# Fitting an antibody Fv to a bacterial mRNA interferase

The starting design is an antibody Fv that sits across a short helix of a bacterial mRNA interferase, with its VL loops reaching over to the target's N-terminus. All structures and binding outcomes described here come from computational prediction, not measurement.

Target sequence: MTWKWGVFLADLNPVIGSEQKGKRPVLVVSDEDFNSLMPVVTVVPITSLKPRRRVYPNEAMLEKGVAGLEARSLALAHQIRTISKERLVTRIGVVTEEAVRGAVVDALKVHLNI

Starting design: VH: QVQLQESGPGLVKPSETLSLTCTVSGFSIRRRFWHWVRQAPGKGLEWLGVIHFFGFDIYNTPFTSRLTISVDTSKNQFSLKLSSVTAADTAVYYCARLANGAFDHWGQGTLVTVSS VL: EIVLTQSPDFQSVTPKEKVTITCRASQSIDDGLHWYQQKPDQSPKLLIKHASELESGIPSRFSGSGSGTDFTLTINSLEAEDAATYYCQQTYETPFTFGQGTKLEIK

In silico complex, binder last:
Amino acid sequence: MTWKWGVFLADLNPVIGSEQKGKRPVLVVSDEDFNSLMPVVTVVPITSLKPRRRVYPNEAMLEKGVAGLEARSLALAHQIRTISKERLVTRIGVVTEEAVRGAVVDALKVHLNI
Amino acid sequence: QVQLQESGPGLVKPSETLSLTCTVSGFSIRRRFWHWVRQAPGKGLEWLGVIHFFGFDIYNTPFTSRLTISVDTSKNQFSLKLSSVTAADTAVYYCARLANGAFDHWGQGTLVTVSS
Amino acid sequence: EIVLTQSPDFQSVTPKEKVTITCRASQSIDDGLHWYQQKPDQSPKLLIKHASELESGIPSRFSGSGSGTDFTLTINSLEAEDAATYYCQQTYETPFTFGQGTKLEIK
């Protein structure tokens, strides 16, 4: 797939309030057919997992090496965001593991109560 | 399994409206995106446009003033209307489903001839 | 609009030969290119999606490769039933576009 399950470096500036900012890895979670037809994609931001960070059910663990990530990381389903494709700078990798894809979907279901 | 079938008049007079319907079976039209593609005799494939049942549509640029695609969810159908037709609109018309980035199901096609 | 240019337009081939068809995009489309087979009086049939993913039920003699602007469809040992016109098509951005087609005939 060209976008879905891809991890991209995204430029999230400018932002407002508590929104994630700067250049950050994001995971595309929107449907691929939508992705091919529209100038936007829906993403969840990825952050590195800090030693004392709790992992909540609306977050998904991405082990080191998943999608080419250099550190153990979290997909933040509670920070789901639709962004312009123009914010996508470069492709880092792709999540191919069904268990990891399932964990991301589960985190989204928890967050959205669906 | 998923099947698509085009239906409508095979002959349309110049300046009138070409009207076709695609009936979808084995899959809900409320899911995915539904497309029309045509092929003039002896020519290549031309993408006409797409619809989602929410009325979200995109048309290929040459057709924006003449083409309307619509959905009837109660009949699990989507339709094409092309106004002010000429002989250049003579083609085989296909409906198709986009899934996972590609057209995985096509109707059998219906020839529409524009002639006096 | 993204233009897809196929080569060759036409090829006459002997059974069991290897056939290569190319598609060149006017800009990078990553892996957003797909291949279809169309036999006379039939609808197109999906062969390859996302440049290299073989569609379920398609014989393994068909393969695809490429990324960016240059893409290739390969038929490793041509069979008589493979006589058809082949189209590449992109879904990287609207309007979706097709290559002009490559017609294969069997000698």

Residues are numbered sequentially along each chain, not by an antibody scheme. On the helix, target Leu37 is surrounded by VH Phe33, Val50, Ile58 and Leu98 and by VL Thr94 and Phe96. One turn away, target Asp33 forms a salt bridge with VH Arg32 and hydrogen bonds with the backbone of VH Asn100 and Gly101. VH Phe56 covers target Met38, while VL Asp31, His50 and Tyr92 meet the target's first three residues. This design is the first reference, and each round is judged against the best design so far.

## Round 1: VH valine 50 to phenylalanine, VH leucine 98 to asparagine

Computed binding goes down sharply. In the reference both residues lie against target Leu37, and Leu98 also meets target Asp33. The variant cannot be placed reliably, so I can only infer that the ring crowds Leu37, that the amide is too polar for it, or both. Neither edit is kept.

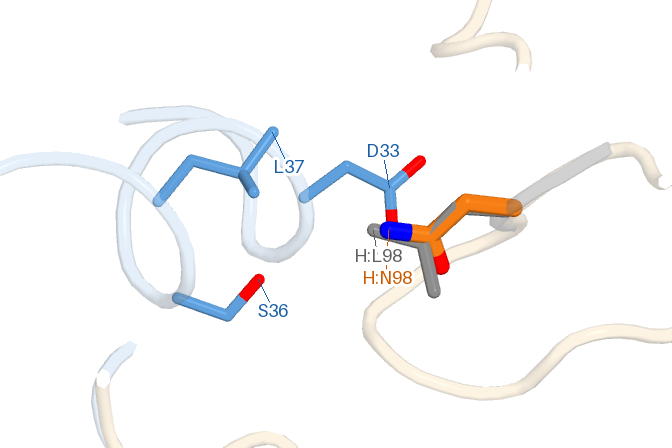
VH leucine 98 to asparagine, laid onto the earlier pose, with the old side chain gray, the new one orange, and target Asp33, Ser36 and Leu37 blue. Here and below, any dashes link polar atoms that lie close in one sampled model; the text counts only contacts that most of the models share.

## Round 2: VH asparagine 100 to arginine, VL tyrosine 92 to histidine

This pair is expected to give a much weaker binder and is dropped. VH Asn100 holds target Asp33 through its backbone, and VL Tyr92 rests on target Thr2 and Trp3. Histidine offers less surface and arginine needs more room, but without a trustworthy pose the cause stays open.

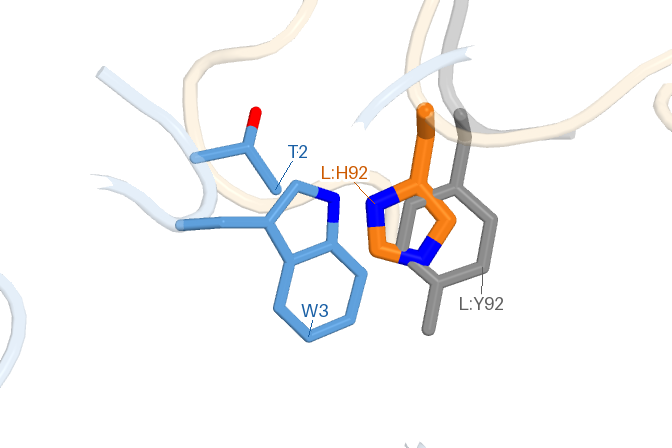
VL tyrosine 92 to histidine, beside target Thr2 and Trp3.

## Round 3: VH glycine 101 to tyrosine, VL threonine 91 to tyrosine

Computed binding falls steeply, and the reference stands. VH Gly101 brings the CDR-H3 backbone up to target Asp33, while VL Thr91 grazes target Trp3 and Ser36. No dependable complex emerges; there may simply be no space for two added rings so near the helix.

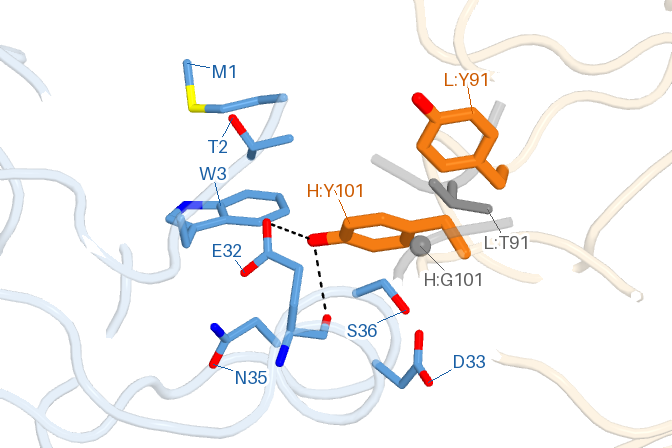
VH glycine 101 and VL threonine 91, each to tyrosine, near target Trp3, Asp33 and Ser36.

## Round 4: VH valine 50 to methionine, VH alanine 99 to arginine

The prediction is for a far weaker binder, so both edits are discarded. Val50 supports target Leu37, and Ala99 only brushes target Asp33. The variant's placement is uncertain. Both larger residues tried at VH 50 have fared badly, hinting at tight space, though neither came alone.

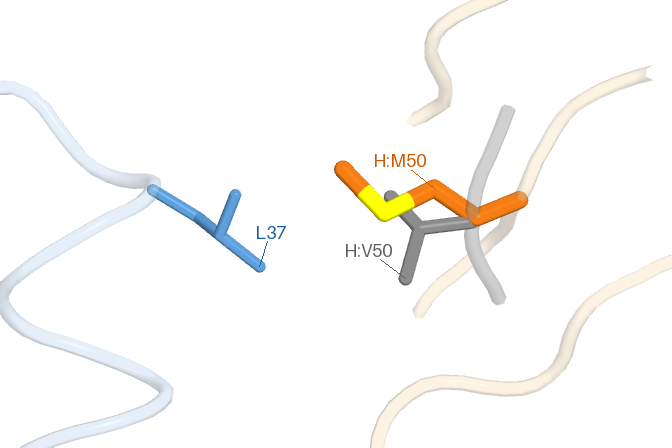
VH valine 50 to methionine, beside target Leu37.

## Round 5: VH alanine 99 to lysine, VH glycine 101 to tyrosine

Computed binding drops a long way, leaving the reference unchanged. Lysine might in principle pair with target Asp33, which Ala99 hardly reaches, but there is no credible pose to show it. As in round 3, I suspect a ring at VH 101 disturbs the backbone bond to that aspartate.

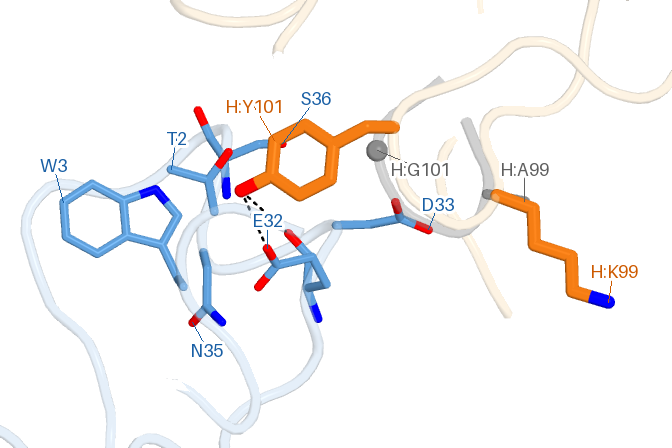
VH glycine 101 to tyrosine and alanine 99 to lysine, near target Glu32, Asp33 and Ser36.

## Round 6: VH isoleucine 58 to tryptophan, VH glycine 101 to phenylalanine

This variant is expected to bind much more weakly and is set aside. The reference has Ile58 on target Leu37 and Gly101 bonded to target Asp33; the new contacts cannot be assigned. Three rounds with an aromatic at VH 101 have now gone alike, suggesting a problem of bulk, although tryptophan may contribute here.

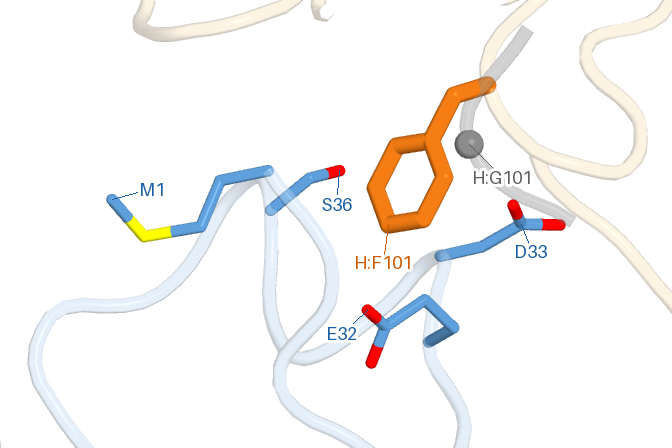
VH glycine 101 to phenylalanine, with target Met1, Glu32, Asp33 and Ser36.

## Round 7: VH leucine 98 to methionine, VL threonine 91 to serine

Computed binding goes up, and the pair enters the reference. VH Met98 lies against target Asp33 and Leu37, as leucine did. VL Ser91 makes a backbone hydrogen bond to target Ser36, which threonine only grazed, and VH Asn100 now meets target Glu32. A flexible methionine and a smaller serine may let the loops settle closer, but their shares cannot be separated.

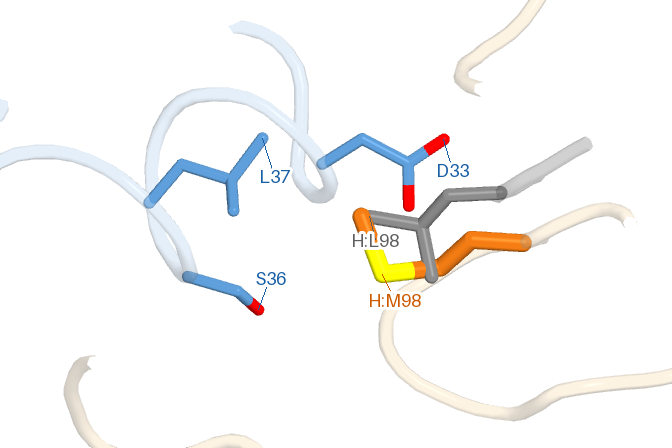
VH leucine 98 to methionine, with target Asp33, Ser36 and Leu37.

## Round 8: VH alanine 99 to histidine, VH asparagine 100 to serine

Computed binding is essentially unchanged, and the round 7 reference stays. His99 skims target Asp33 just as alanine did. Ser100 gives up asparagine's contact with target Met1 but keeps the packing against Glu32 and the backbone bond to Asp33, which probably matter more.

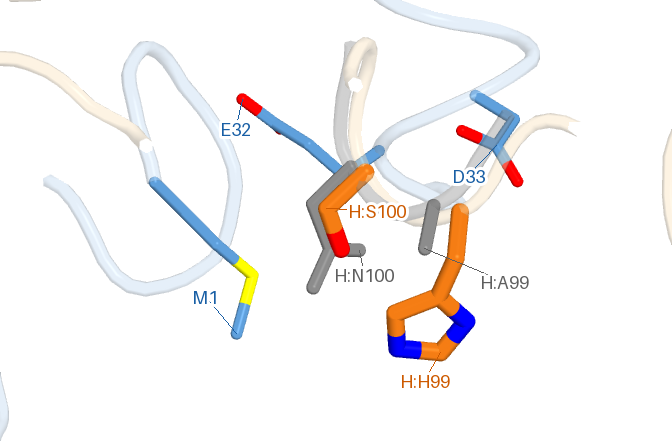
VH asparagine 100 to serine and alanine 99 to histidine, with target Met1, Glu32 and Asp33.

## Round 9: VH phenylalanine 56 to leucine, VL isoleucine 29 to tyrosine

A much weaker binder is predicted, and neither edit survives. VH Phe56 covers target Leu37 and Met38, whereas leucine scarcely reaches Met38. VL Tyr29 loses isoleucine's faint touch on target Thr2. Elsewhere, VH Met98 leaves target Leu37 and VH Asn100 leaves target Met1. The lost packing apparently outweighs a new salt bridge from VL Asp30 to target Arg91.

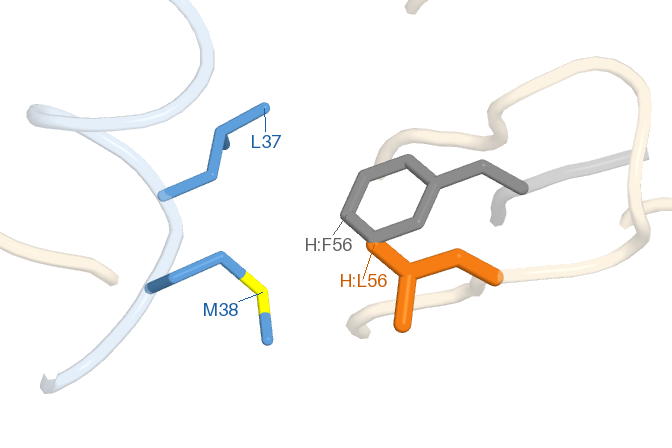
VH phenylalanine 56 to leucine, beside target Leu37 and Met38.

## Round 10: VH methionine 98 to leucine, VH asparagine 100 to aspartate

Computed binding goes down, so Met98 and Asn100 remain. The restored leucine touches the same target residues as methionine. Asp100 keeps the backbone bond to target Asp33 but loses the contacts with Met1 and Glu32. A carboxylate beside two acidic target residues is plausibly repelled, though undoing part of round 7 could also cost something.

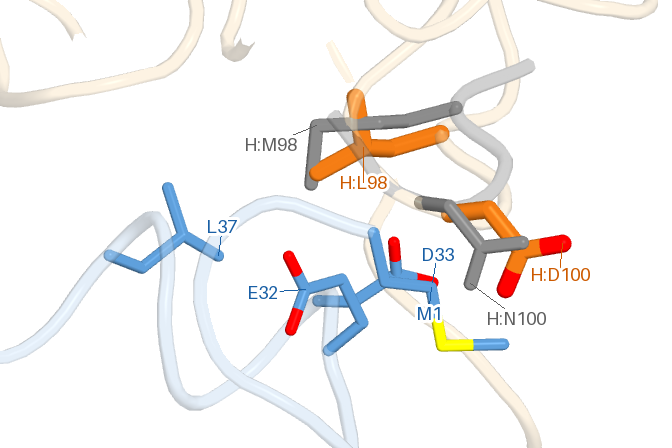
VH asparagine 100 to aspartate and methionine 98 to leucine, with target Met1, Glu32, Asp33 and Leu37.

## Round 11: VL tyrosine 92 to aspartate, VL glutamate 93 to histidine

These edits send computed binding far down and are dropped. Tyr92 lies on target Thr2 and Trp3, while Glu93 has only a glancing contact with target Ser36. The variant finds no convincing position. With round 2, this suggests that target Trp3 favors a broad aromatic partner.

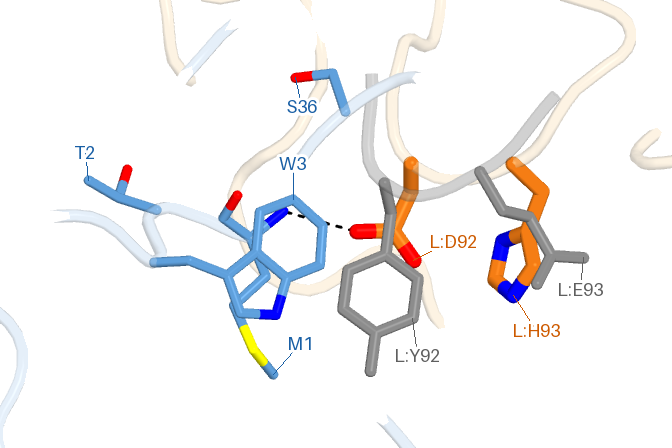
VL tyrosine 92 to aspartate and glutamate 93 to histidine, near target Thr2, Trp3 and Ser36.

## Round 12: VH arginine 32 to serine, VH asparagine 100 to serine

The result is expected to be a weaker binder, and the reference holds. Arg32 only just reaches target Asp33 in this reference, and Ser32 makes no consistent contact. Ser100 behaves as in round 8, losing only target Met1. Since that round was neutral, I suspect the missing positive charge near Asp33, though it is not tested alone.

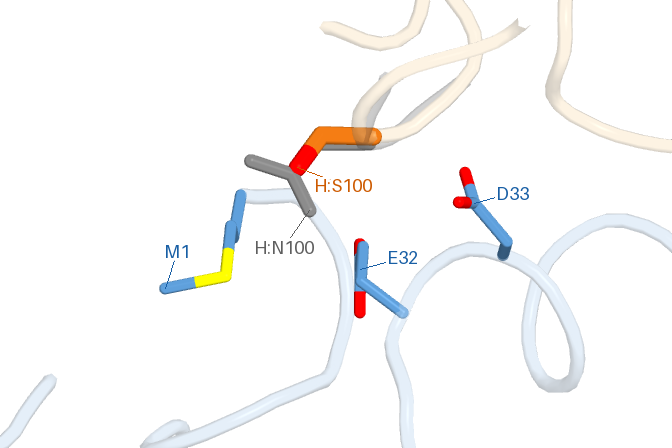
VH asparagine 100 to serine, with target Met1, Glu32 and Asp33.

## Round 13: VL aspartate 31 to serine, VL glycine 32 to histidine

This design is expected to be a stronger binder and becomes the reference. Previously, both residues hydrogen-bonded to target Thr2, and Asp31 paired with target Arg91. Now Ser31 rests on target Met1, and His32 lies against target Thr2 and Trp3. VL Asp30 takes over the salt bridge. VL His50 gains contact with Thr2 as VL Tyr92 loses it, and VH Asn100 leaves Met1. Together the edits seem to trade polar bonds for fuller packing around the N-terminus.

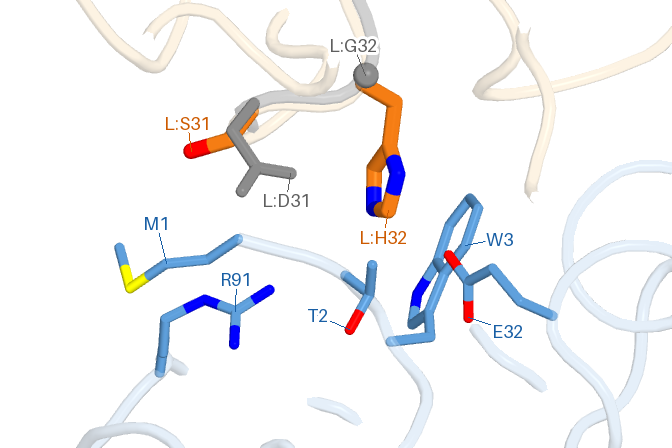
VL glycine 32 to histidine and aspartate 31 to serine, with target Met1, Thr2, Trp3 and Arg91.

## Round 14: VH arginine 32 to lysine, VH asparagine 100 to arginine

Computed binding declines, and the pair is not kept. Arg32 again bridges to target Asp33 in this reference, and lysine does the same; Arg100 preserves asparagine's contacts with target Glu32 and Asp33. The losses lie elsewhere: VH Met98 no longer packs against Asp33, and the backbone bonds from VH Gly101 to Asp33 and VL Ser91 to target Ser36 disappear. The loops seem less well seated.

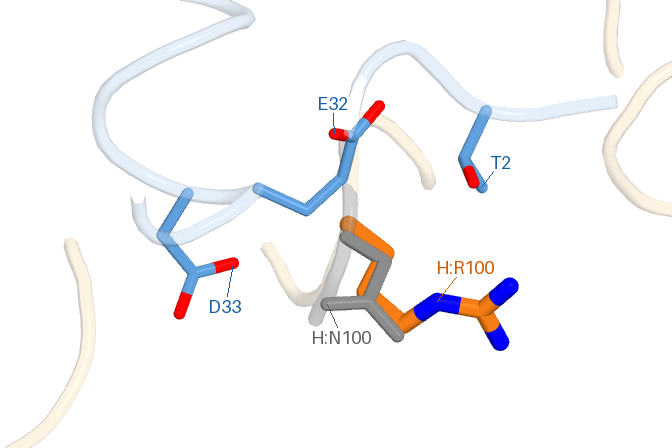
VH asparagine 100 to arginine, with target Thr2, Glu32 and Asp33.

## Round 15: VH asparagine 100 to lysine, VL tyrosine 92 to valine

A large fall in computed binding leaves the reference as it is. VH Asn100 engages target Glu32 and Asp33, and VL Tyr92 covers target Trp3; the variant's pose is too uncertain to read. Every replacement of Tyr92 has accompanied a steep loss, although the long lysine may also hurt.

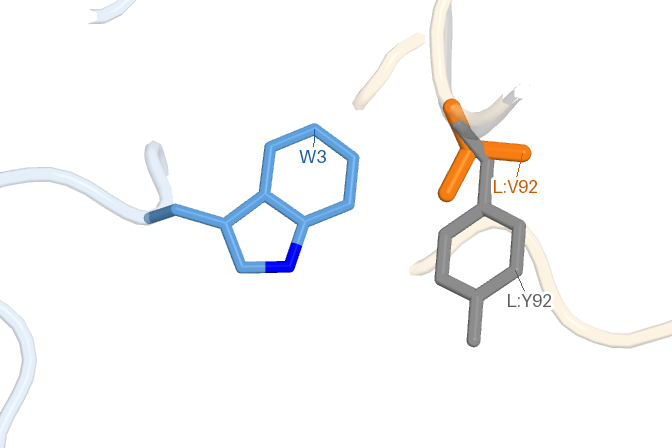
VL tyrosine 92 to valine, beside target Trp3.

## Round 16: VH alanine 99 to histidine, VH glycine 101 to serine

Computed binding rises, and both edits are carried forward. His99, like alanine, hardly touches target Asp33. Ser101 retains glycine's backbone bond to Asp33 and adds hydrogen bonds to target Ser36 and the backbone of target Glu32. A small hydroxyl appears to find partners where rings presumably clash. The new bonds are a plausible explanation, but serine is not tested without histidine.

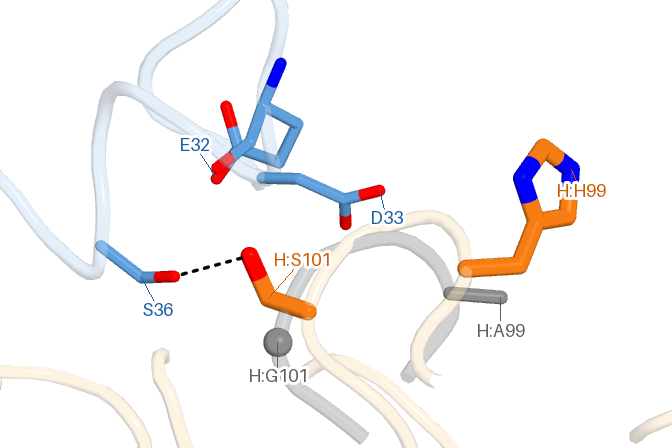
VH glycine 101 to serine and alanine 99 to histidine, with target Glu32, Asp33 and Ser36.

## Round 17: VH methionine 98 to glutamine, VH asparagine 100 to serine

Predicted binding holds about level, so the reference is retained. Gln98 stays against target Asp33 but exchanges packing on Leu37 for a hydrogen bond to Ser36. Ser100 keeps the backbone bond to Asp33. Meanwhile VH Ser101 loses its bond to Ser36, and VL His50 lets go of target Met1. Gains and losses may roughly cancel.

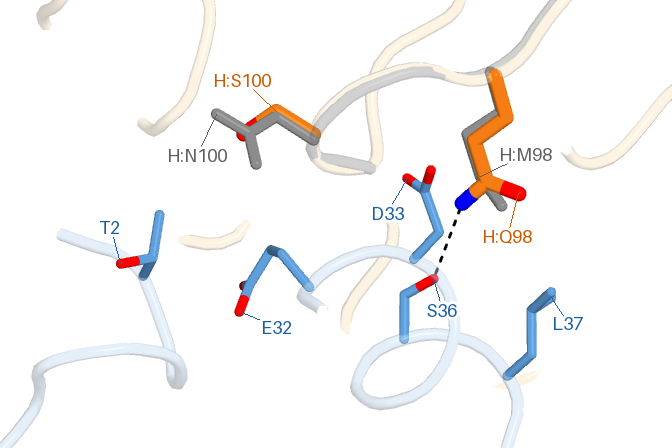
VH methionine 98 to glutamine and asparagine 100 to serine, with target Asp33, Ser36 and Leu37.

## Round 18: VH isoleucine 58 to proline, VH asparagine 100 to arginine

Computed binding goes down, and neither edit is adopted. Pro58 loses isoleucine's hold on target Leu37, while Arg100 keeps the backbone bond to target Asp33. VH Val50 also leaves Leu37 and VH Phe33 leaves target Phe34, as though proline distorts the hydrophobic wall. At target Met1, a hydrogen bond from VL Ser31 replaces one from VL His50. Arg100 may share the blame, having appeared only in losing pairs.

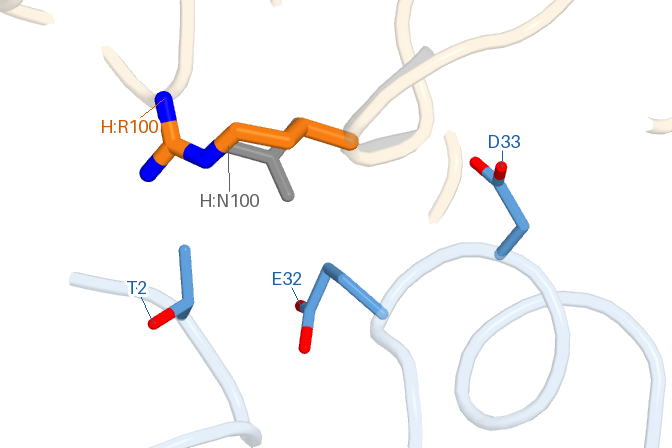
VH asparagine 100 to arginine, near target Thr2, Glu32 and Asp33.

## The final design

The best design is the reference from round 16. It carries VH Met98, His99 and Ser101 with VL Ser31, His32 and Ser91. It is expected to be a much stronger binder than the start, though its interface is predicted with only moderate confidence.

Final design: VH: QVQLQESGPGLVKPSETLSLTCTVSGFSIRRRFWHWVRQAPGKGLEWLGVIHFFGFDIYNTPFTSRLTISVDTSKNQFSLKLSSVTAADTAVYYCARMHNSAFDHWGQGTLVTVSS VL: EIVLTQSPDFQSVTPKEKVTITCRASQSIDSHLHWYQQKPDQSPKLLIKHASELESGIPSRFSGSGSGTDFTLTINSLEAEDAATYYCQQSYETPFTFGQGTKLEIK

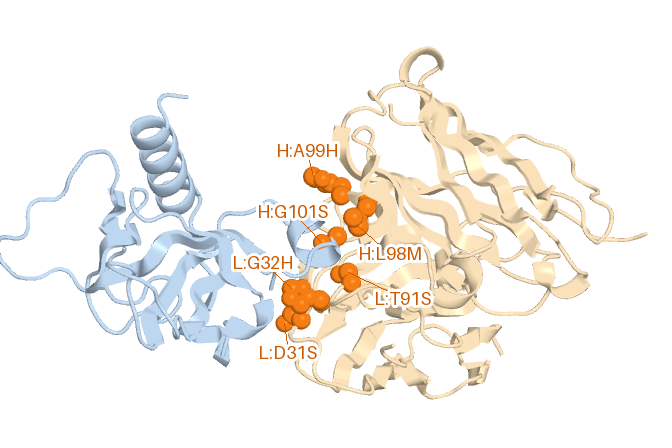
The whole final complex, with the target pale blue, the binder pale orange, and side chains that differ from the start as orange spheres.

## What this target wants

Because the edits came in pairs, preferences at single positions are inferences. The predictions favor a hydrophobic cradle for target Leu37 and its neighbors Phe34 and Met38: aromatics at VH 33, VH 56 and VL 96, with moderately sized aliphatics at VH 50 and 58. Methionine suits VH 98, where glutamine also seems tolerated.

Along target Glu32, Asp33 and Ser36, they favor close backbone hydrogen bonding, with serine at VH 101 and VL 91, a small neutral polar residue at VH 100, and arginine retained at VH 32. At the target's N-terminus, they favor VL His32 and Tyr92 against Trp3 and VL Ser31 and His50 against Met1, with a CDR-L1 aspartate available for target Arg91.

The predictions argue against rings at VH 101, extra bulk at VH 50, charge of either sign at VH 100, proline or tryptophan at VH 58, and giving up VH Phe56 or VL Tyr92.